# Side-chain swaps in a minibinder against a bacterial nucleotidyl transferase domain protein

The target is a bacterial polymerase nucleotidyl transferase domain-containing protein.

Target sequence: MPVRSLNSPVLKWPDRVQVDGAVRAWAEQIGTTHDELLCAGYFGSYARDDWGVGSDIDLVLVVRESDKPFDRRALDFDATGLPVPAELLVYTQEEWRRLMDEAGRFARTLAAETVWVYVREPSAAQGPARISHRGSSRGRRGAGGTGRTDRSTPKA

Starting binder sequence: SDRGALEEVREIRRILETKWEILERLFESNDPRAEEALERVLPFIEDFKSLIGRAIRNANDPDFRREFLRYYRQEVFMREKLLKAREILNQ

All structures and binding effects described here are computed rather than measured, and may be mistaken.

1. The binder receives K to R at position 49 in helix 2, with Q to R at position 74 and F to A at position 77 in helix 3. Predicted affinity decreases sharply. In the starting design, F77 rests against target W13, P83, V84 and P85, Q74 meets target G54, and K49 has no lasting contact. The variant cannot be placed reliably. Removing a ring from a nonpolar patch is a plausible cause, though no swap is isolated. The starting design remains the running best.

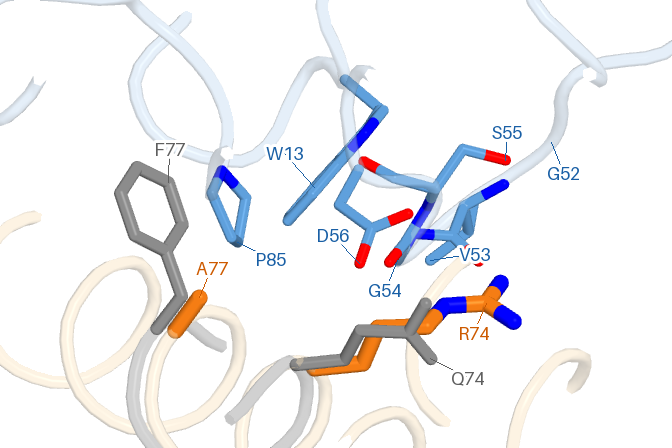
F to A at position 77 and Q to R at position 74, overlaid on the earlier pose, with old side chains gray, new ones orange, and target residues including W13, G54 and P85 blue. In every panel, a dashed line is a polar contact in that particular model; the discussion ignores those that don't recur across predictions.

2. Helix 3 takes F to L at position 77 and L to F at position 82. The calculation strongly disfavors the pair, and it is dropped. Binder L82 only grazes target L11, so the step in effect moves an aromatic ring from a well-engaged site to a marginal one. No dependable binding mode emerges. Leucine may cover the target's W13 and P85 less fully than phenylalanine, or the new ring may crowd its neighbors.

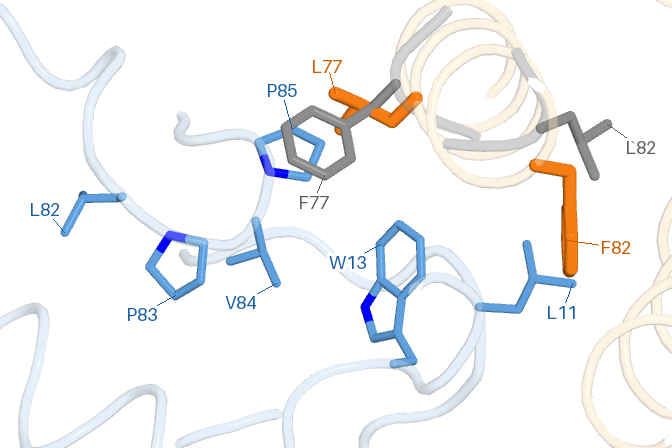
F to L at position 77 and L to F at position 82, superimposed on the earlier pose near target L11, W13 and P85.

3. Combining N to Y at position 30, in a loop, with M to Q at position 78, in helix 3, gives a much poorer predicted binder. Originally N30 touches target L6, while M78 lies against target W13 and G54. The new contacts are uncertain, but a polar amide probably suits the tryptophan surface less well than methionine does. Neither swap is kept.

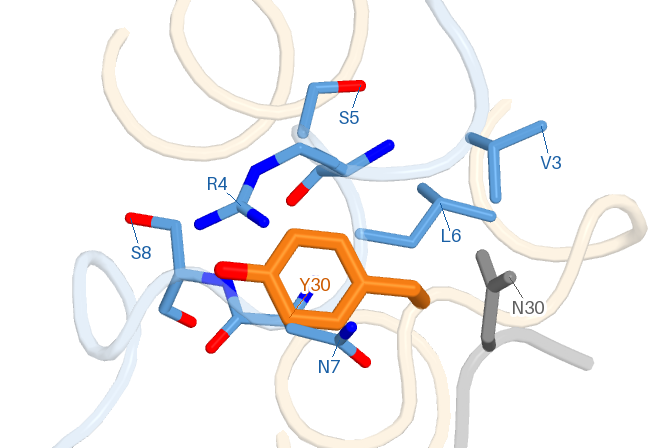
N to Y at position 30, set on the earlier pose beside target S5, L6 and N7.

4. The swaps are L to M at position 23 in helix 1 and I to Q at position 88 in helix 3. Predicted binding is reduced, so the running best stands. L23 sits against target L11, which M23 scarcely reaches. Q88 trades isoleucine's contacts with target S5 and V10 for a backbone hydrogen bond to target R4 and a hydrogen bond to target S8. Binder N30 also loses target L6. The new polar bonds apparently fail to repay the lost packing.

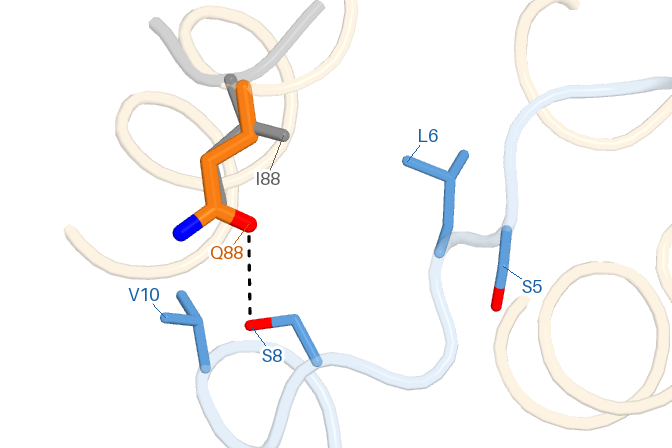
I to Q at position 88, with target S5, L6, S8 and V10.

5. This step makes R to L at position 13 and E to V at position 28, both in helix 1, plus Q to E at position 74. The set is expected to reduce affinity greatly and is discarded. Binder R13 originally donates a hydrogen bond to the backbone of target V53, and binder E28 skims target L6 and N7. Without a trustworthy model of the variant, blame is uncertain, although E74 would bring a negative charge near the target's acidic D56.

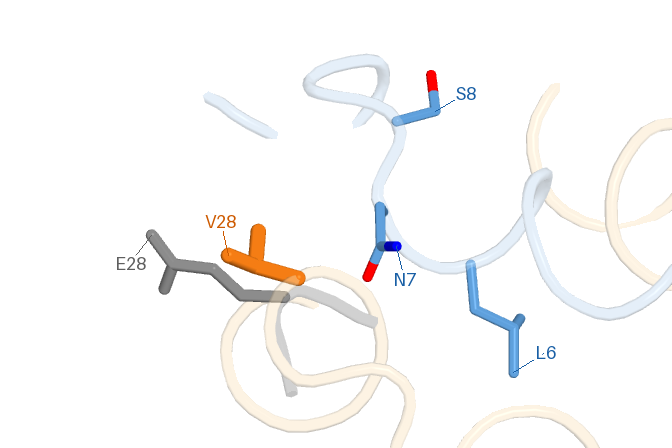
E to V at position 28, overlaid on the earlier pose near target L6, N7 and S8.

6. Next, F to L at position 27 in helix 1 accompanies Q to E at position 74. Predicted affinity decreases steeply, and the running best is unchanged. Binder F27 leans on target L6 and L11, and leucine would offer them less surface. The variant's placement is unresolved. Sharing E74 with the previous step strengthens the suspicion of charge repulsion without proving it.

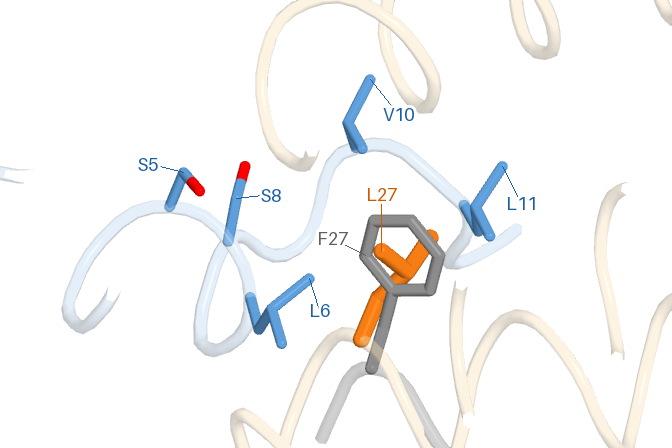
F to L at position 27, superimposed on the earlier pose with target L6, V10 and L11.

7. With E to F at position 17 in helix 1 and R to W at position 73 in helix 3, the design is heavily disfavored by the calculation. E17 only brushes target V53, but R73 forms a salt bridge with target E87, an ion pair that neutral tryptophan cannot supply. That loss may explain why no convincing complex is found, though the added bulk at either site could contribute. Both swaps are abandoned.

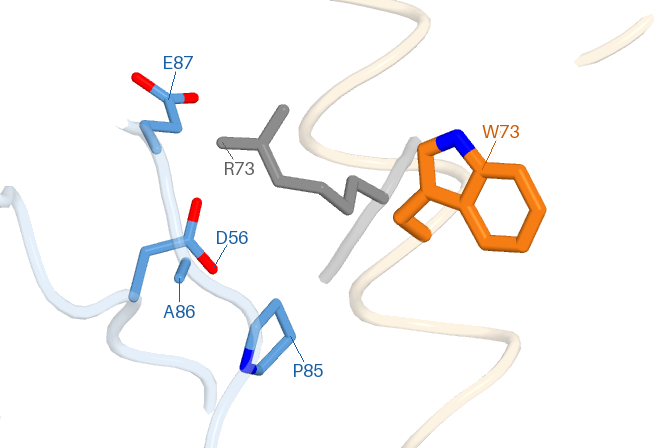
R to W at position 73, near target D56, P85 and E87.

8. Here the binder takes F to V at position 27 and, in helix 3, R to Q at position 66. It is a poorer predicted binder and is set aside. Where F27 engages target L6 and L11, V27 keeps only a glancing contact with L11, and binder N30 also parts from L6. Position 66 has no persistent target contact before or after, so the smaller side chain at 27 is the likelier cause.

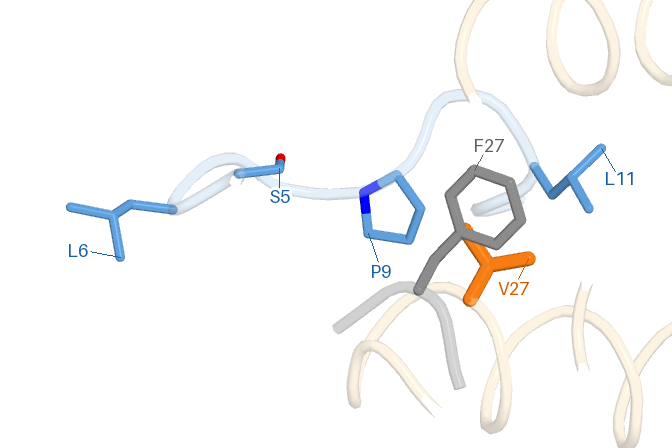
F to V at position 27, with target L6, P9 and L11.

9. The step combines E to Q at position 17 with E to Q at position 67 and Q to R at position 74. Predicted binding is improved, and this becomes the running best. Q17 settles against target V53 and hydrogen bonds to its backbone, while binder R13 loses its bond there. R74 replaces a contact with target G54 by a salt bridge to target D56. Position 67, in helix 3, remains without a steady partner. Each swap makes the binder more positive, which may suit this acidic site. R74 also appeared in step 1, so that decline more probably came from its companions.

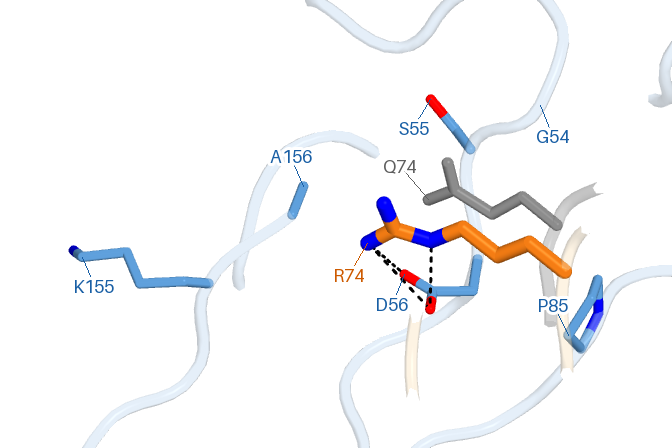
Q to R at position 74, beside target G54, S55 and D56.

10. Onto that design go E to N at position 28 and, in helix 3, Y to F at position 71. Predicted affinity increases, and both swaps join the running best. E28 lies at the fringe of target N7 and K12, whereas the shorter, neutral N28 fits against N7. Neither ring at position 71 holds a contact with the target, so the contacts cannot explain any share it has in the gain.

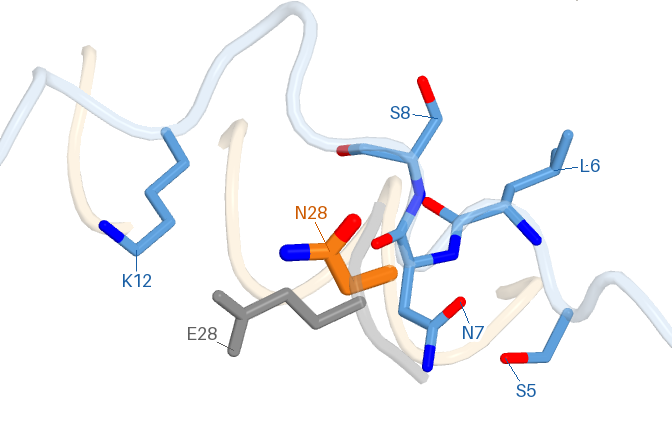
E to N at position 28, with target L6, N7 and K12.

11. Helix 1 receives E to P at position 24, and helix 3 receives D to V at position 63 and K to M at position 81. Predicted binding is greatly reduced, so none is retained. The binder shifts: position 24 exchanges target K12 for L6, V63 meets target R72, and position 81 extends from target W13 to L11, K12 and V53. Binder D61, P62 and R66 gain contacts too, but R13 and Q17 lose their hydrogen bonds to the backbone of target G54 and V53. Proline may distort helix 1, at a cost the new contacts do not offset.

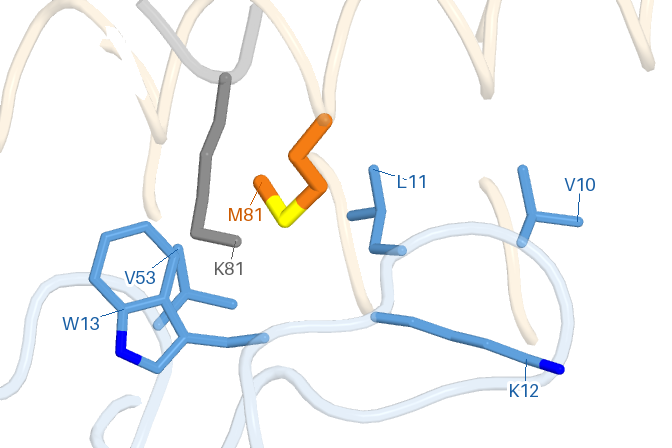
K to M at position 81, among target L11, K12, W13 and V53.

12. Two charges are reversed, by E to K at position 24 and R to E at position 73. The result is a far poorer predicted binder, and the running best holds. Beforehand, E24 lies against target L11 and K12, and R73 pairs with target E87. The variant has no reliable bound arrangement. Repulsion is a reasonable inference, since each swap would put like charges side by side.

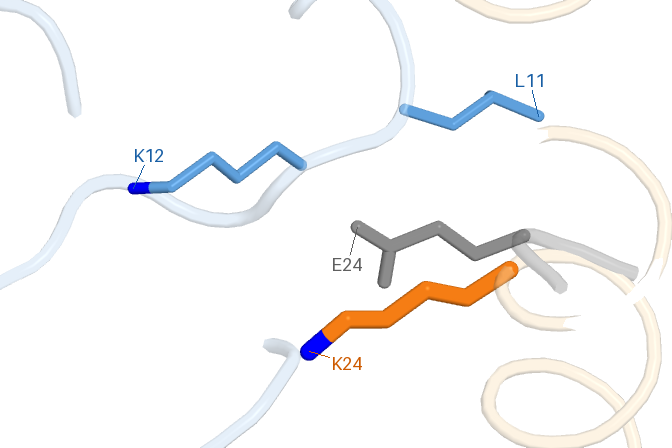
E to K at position 24, placed on the earlier pose next to target L11 and K12.

13. Within helix 1, R to L at position 13 is paired with S to A at position 29. These swaps are expected to enhance affinity and are carried forward. R13, by now hydrogen bonded to the backbone of target G54, gives way to a leucine that just brushes target V53. The binder repositions, and its R74 takes up a bond to the G54 backbone while giving up the salt bridge to target D56. Binder E24 loses target K12. Position 29 has no stable contact either way, though alanine may steady the helix. The contacts do not clearly explain the gain, but L13, also present in step 5, is evidently tolerated in this setting.

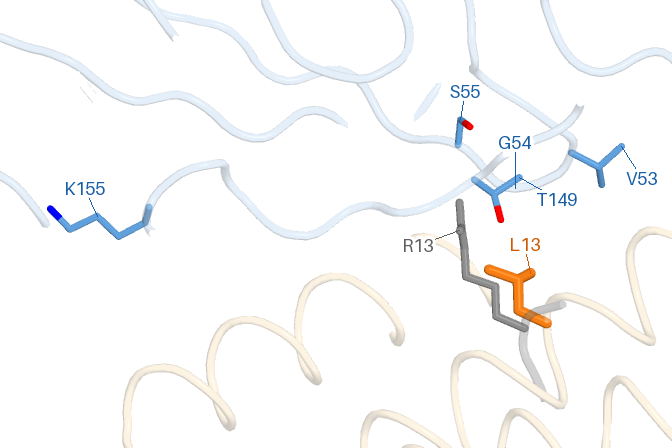
R to L at position 13, near target V53, G54 and S55.

14. After R to Q at position 10 in helix 1 and M to A at position 78, predicted affinity decreases by a wide margin. A78 still meets target W13 but loses G54, and the binder moves. Q10 gains only faint contact with target T153 and P154, where R10 had no steady partner. Together with step 3, this suggests that position 78 needs both length and nonpolar character. The running best is unchanged.

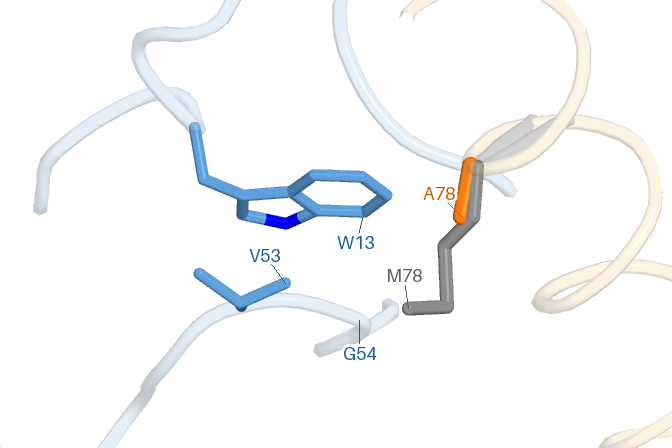
M to A at position 78, with target W13, V53 and G54.

15. Neighboring residues in helix 1 change, L to R at position 23 and E to D at position 24. The variant is strongly disfavored by the calculation and is not kept. Both original side chains press against target L11. The new geometry is undetermined, but arginine would bring charge to a nonpolar contact, and the shorter aspartate may have less reach and support the helix less well.

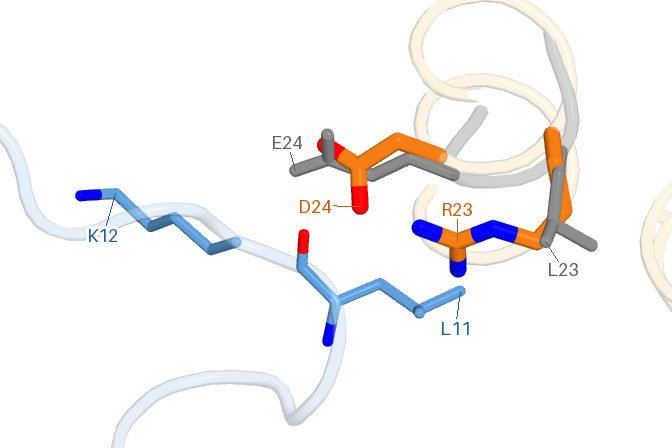
L to R at position 23 and E to D at position 24, overlaid on the earlier pose by target L11 and K12.

16. Helix 3 takes R to Y at position 70 and R to Q at position 74. Predicted binding is much reduced, and the pair is rejected. Y70 keeps contact with target E87 but lacks arginine's salt bridges to target D56 and D58. Q74 preserves the bond to the target's G54 backbone while losing D56, and binder M78 comes away from G54. Removing positive charge from this acidic patch is the likely cost.

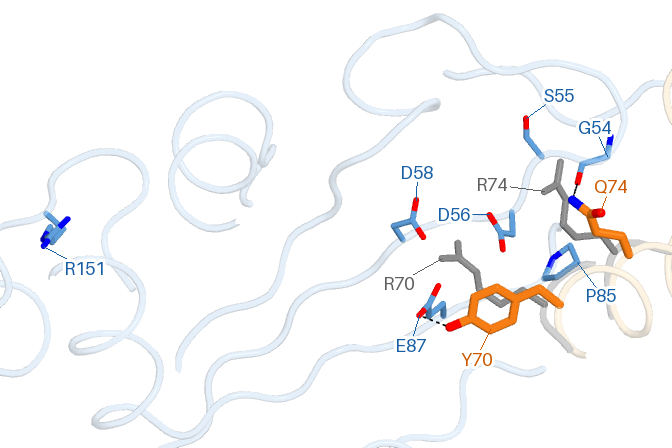
R to Y at position 70 and R to Q at position 74, with target G54, D56, D58 and E87.

The best design overall is that of step 13, a far better predicted binder than the starting design, with a confidently modelled interface. It carries L13, Q17, N28, A29, Q67, F71 and R74, accumulated in steps 9, 10 and 13.

Final binder sequence: SDRGALEEVREILRILQTKWEILERLFNANDPRAEEALERVLPFIEDFKSLIGRAIRNANDPDFRRQFLRFYRREVFMREKLLKAREILNQ

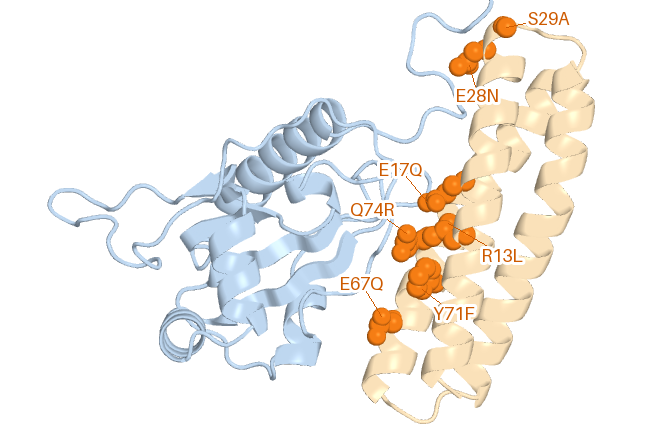
The final complex, with the target pale blue, the binder pale orange, and side chains that differ from the start as orange spheres.

The predictions favor a binder that covers the target's nonpolar loop residues and meets its acidic patch with positive charge, although swaps made in groups leave individual roles inferred. On helix 1, W20, L23, E24 and F27 gather around target L11, with W20 also bonding to its backbone, and a neutral amide at position 17 bonds to the backbone of target V53. On helix 3, substantial nonpolar side chains are preferred: F77 against target V84 and P85, M78 against W13 and G54, and I88 against V10. Binder K81, K84 and A85 complete this surface. Arginines at 70 and 73 pair with the target's D56, D58 and E87, and another at 74 reaches its G54 and D56.

The calculations argue against shrinking binder residues 27, 77 or 78, placing polar or charged groups at 23, 78 or 88, and putting proline in helix 1. They likewise disfavor designs that remove the arginines facing the acidic patch or put glutamate at 73 or 74.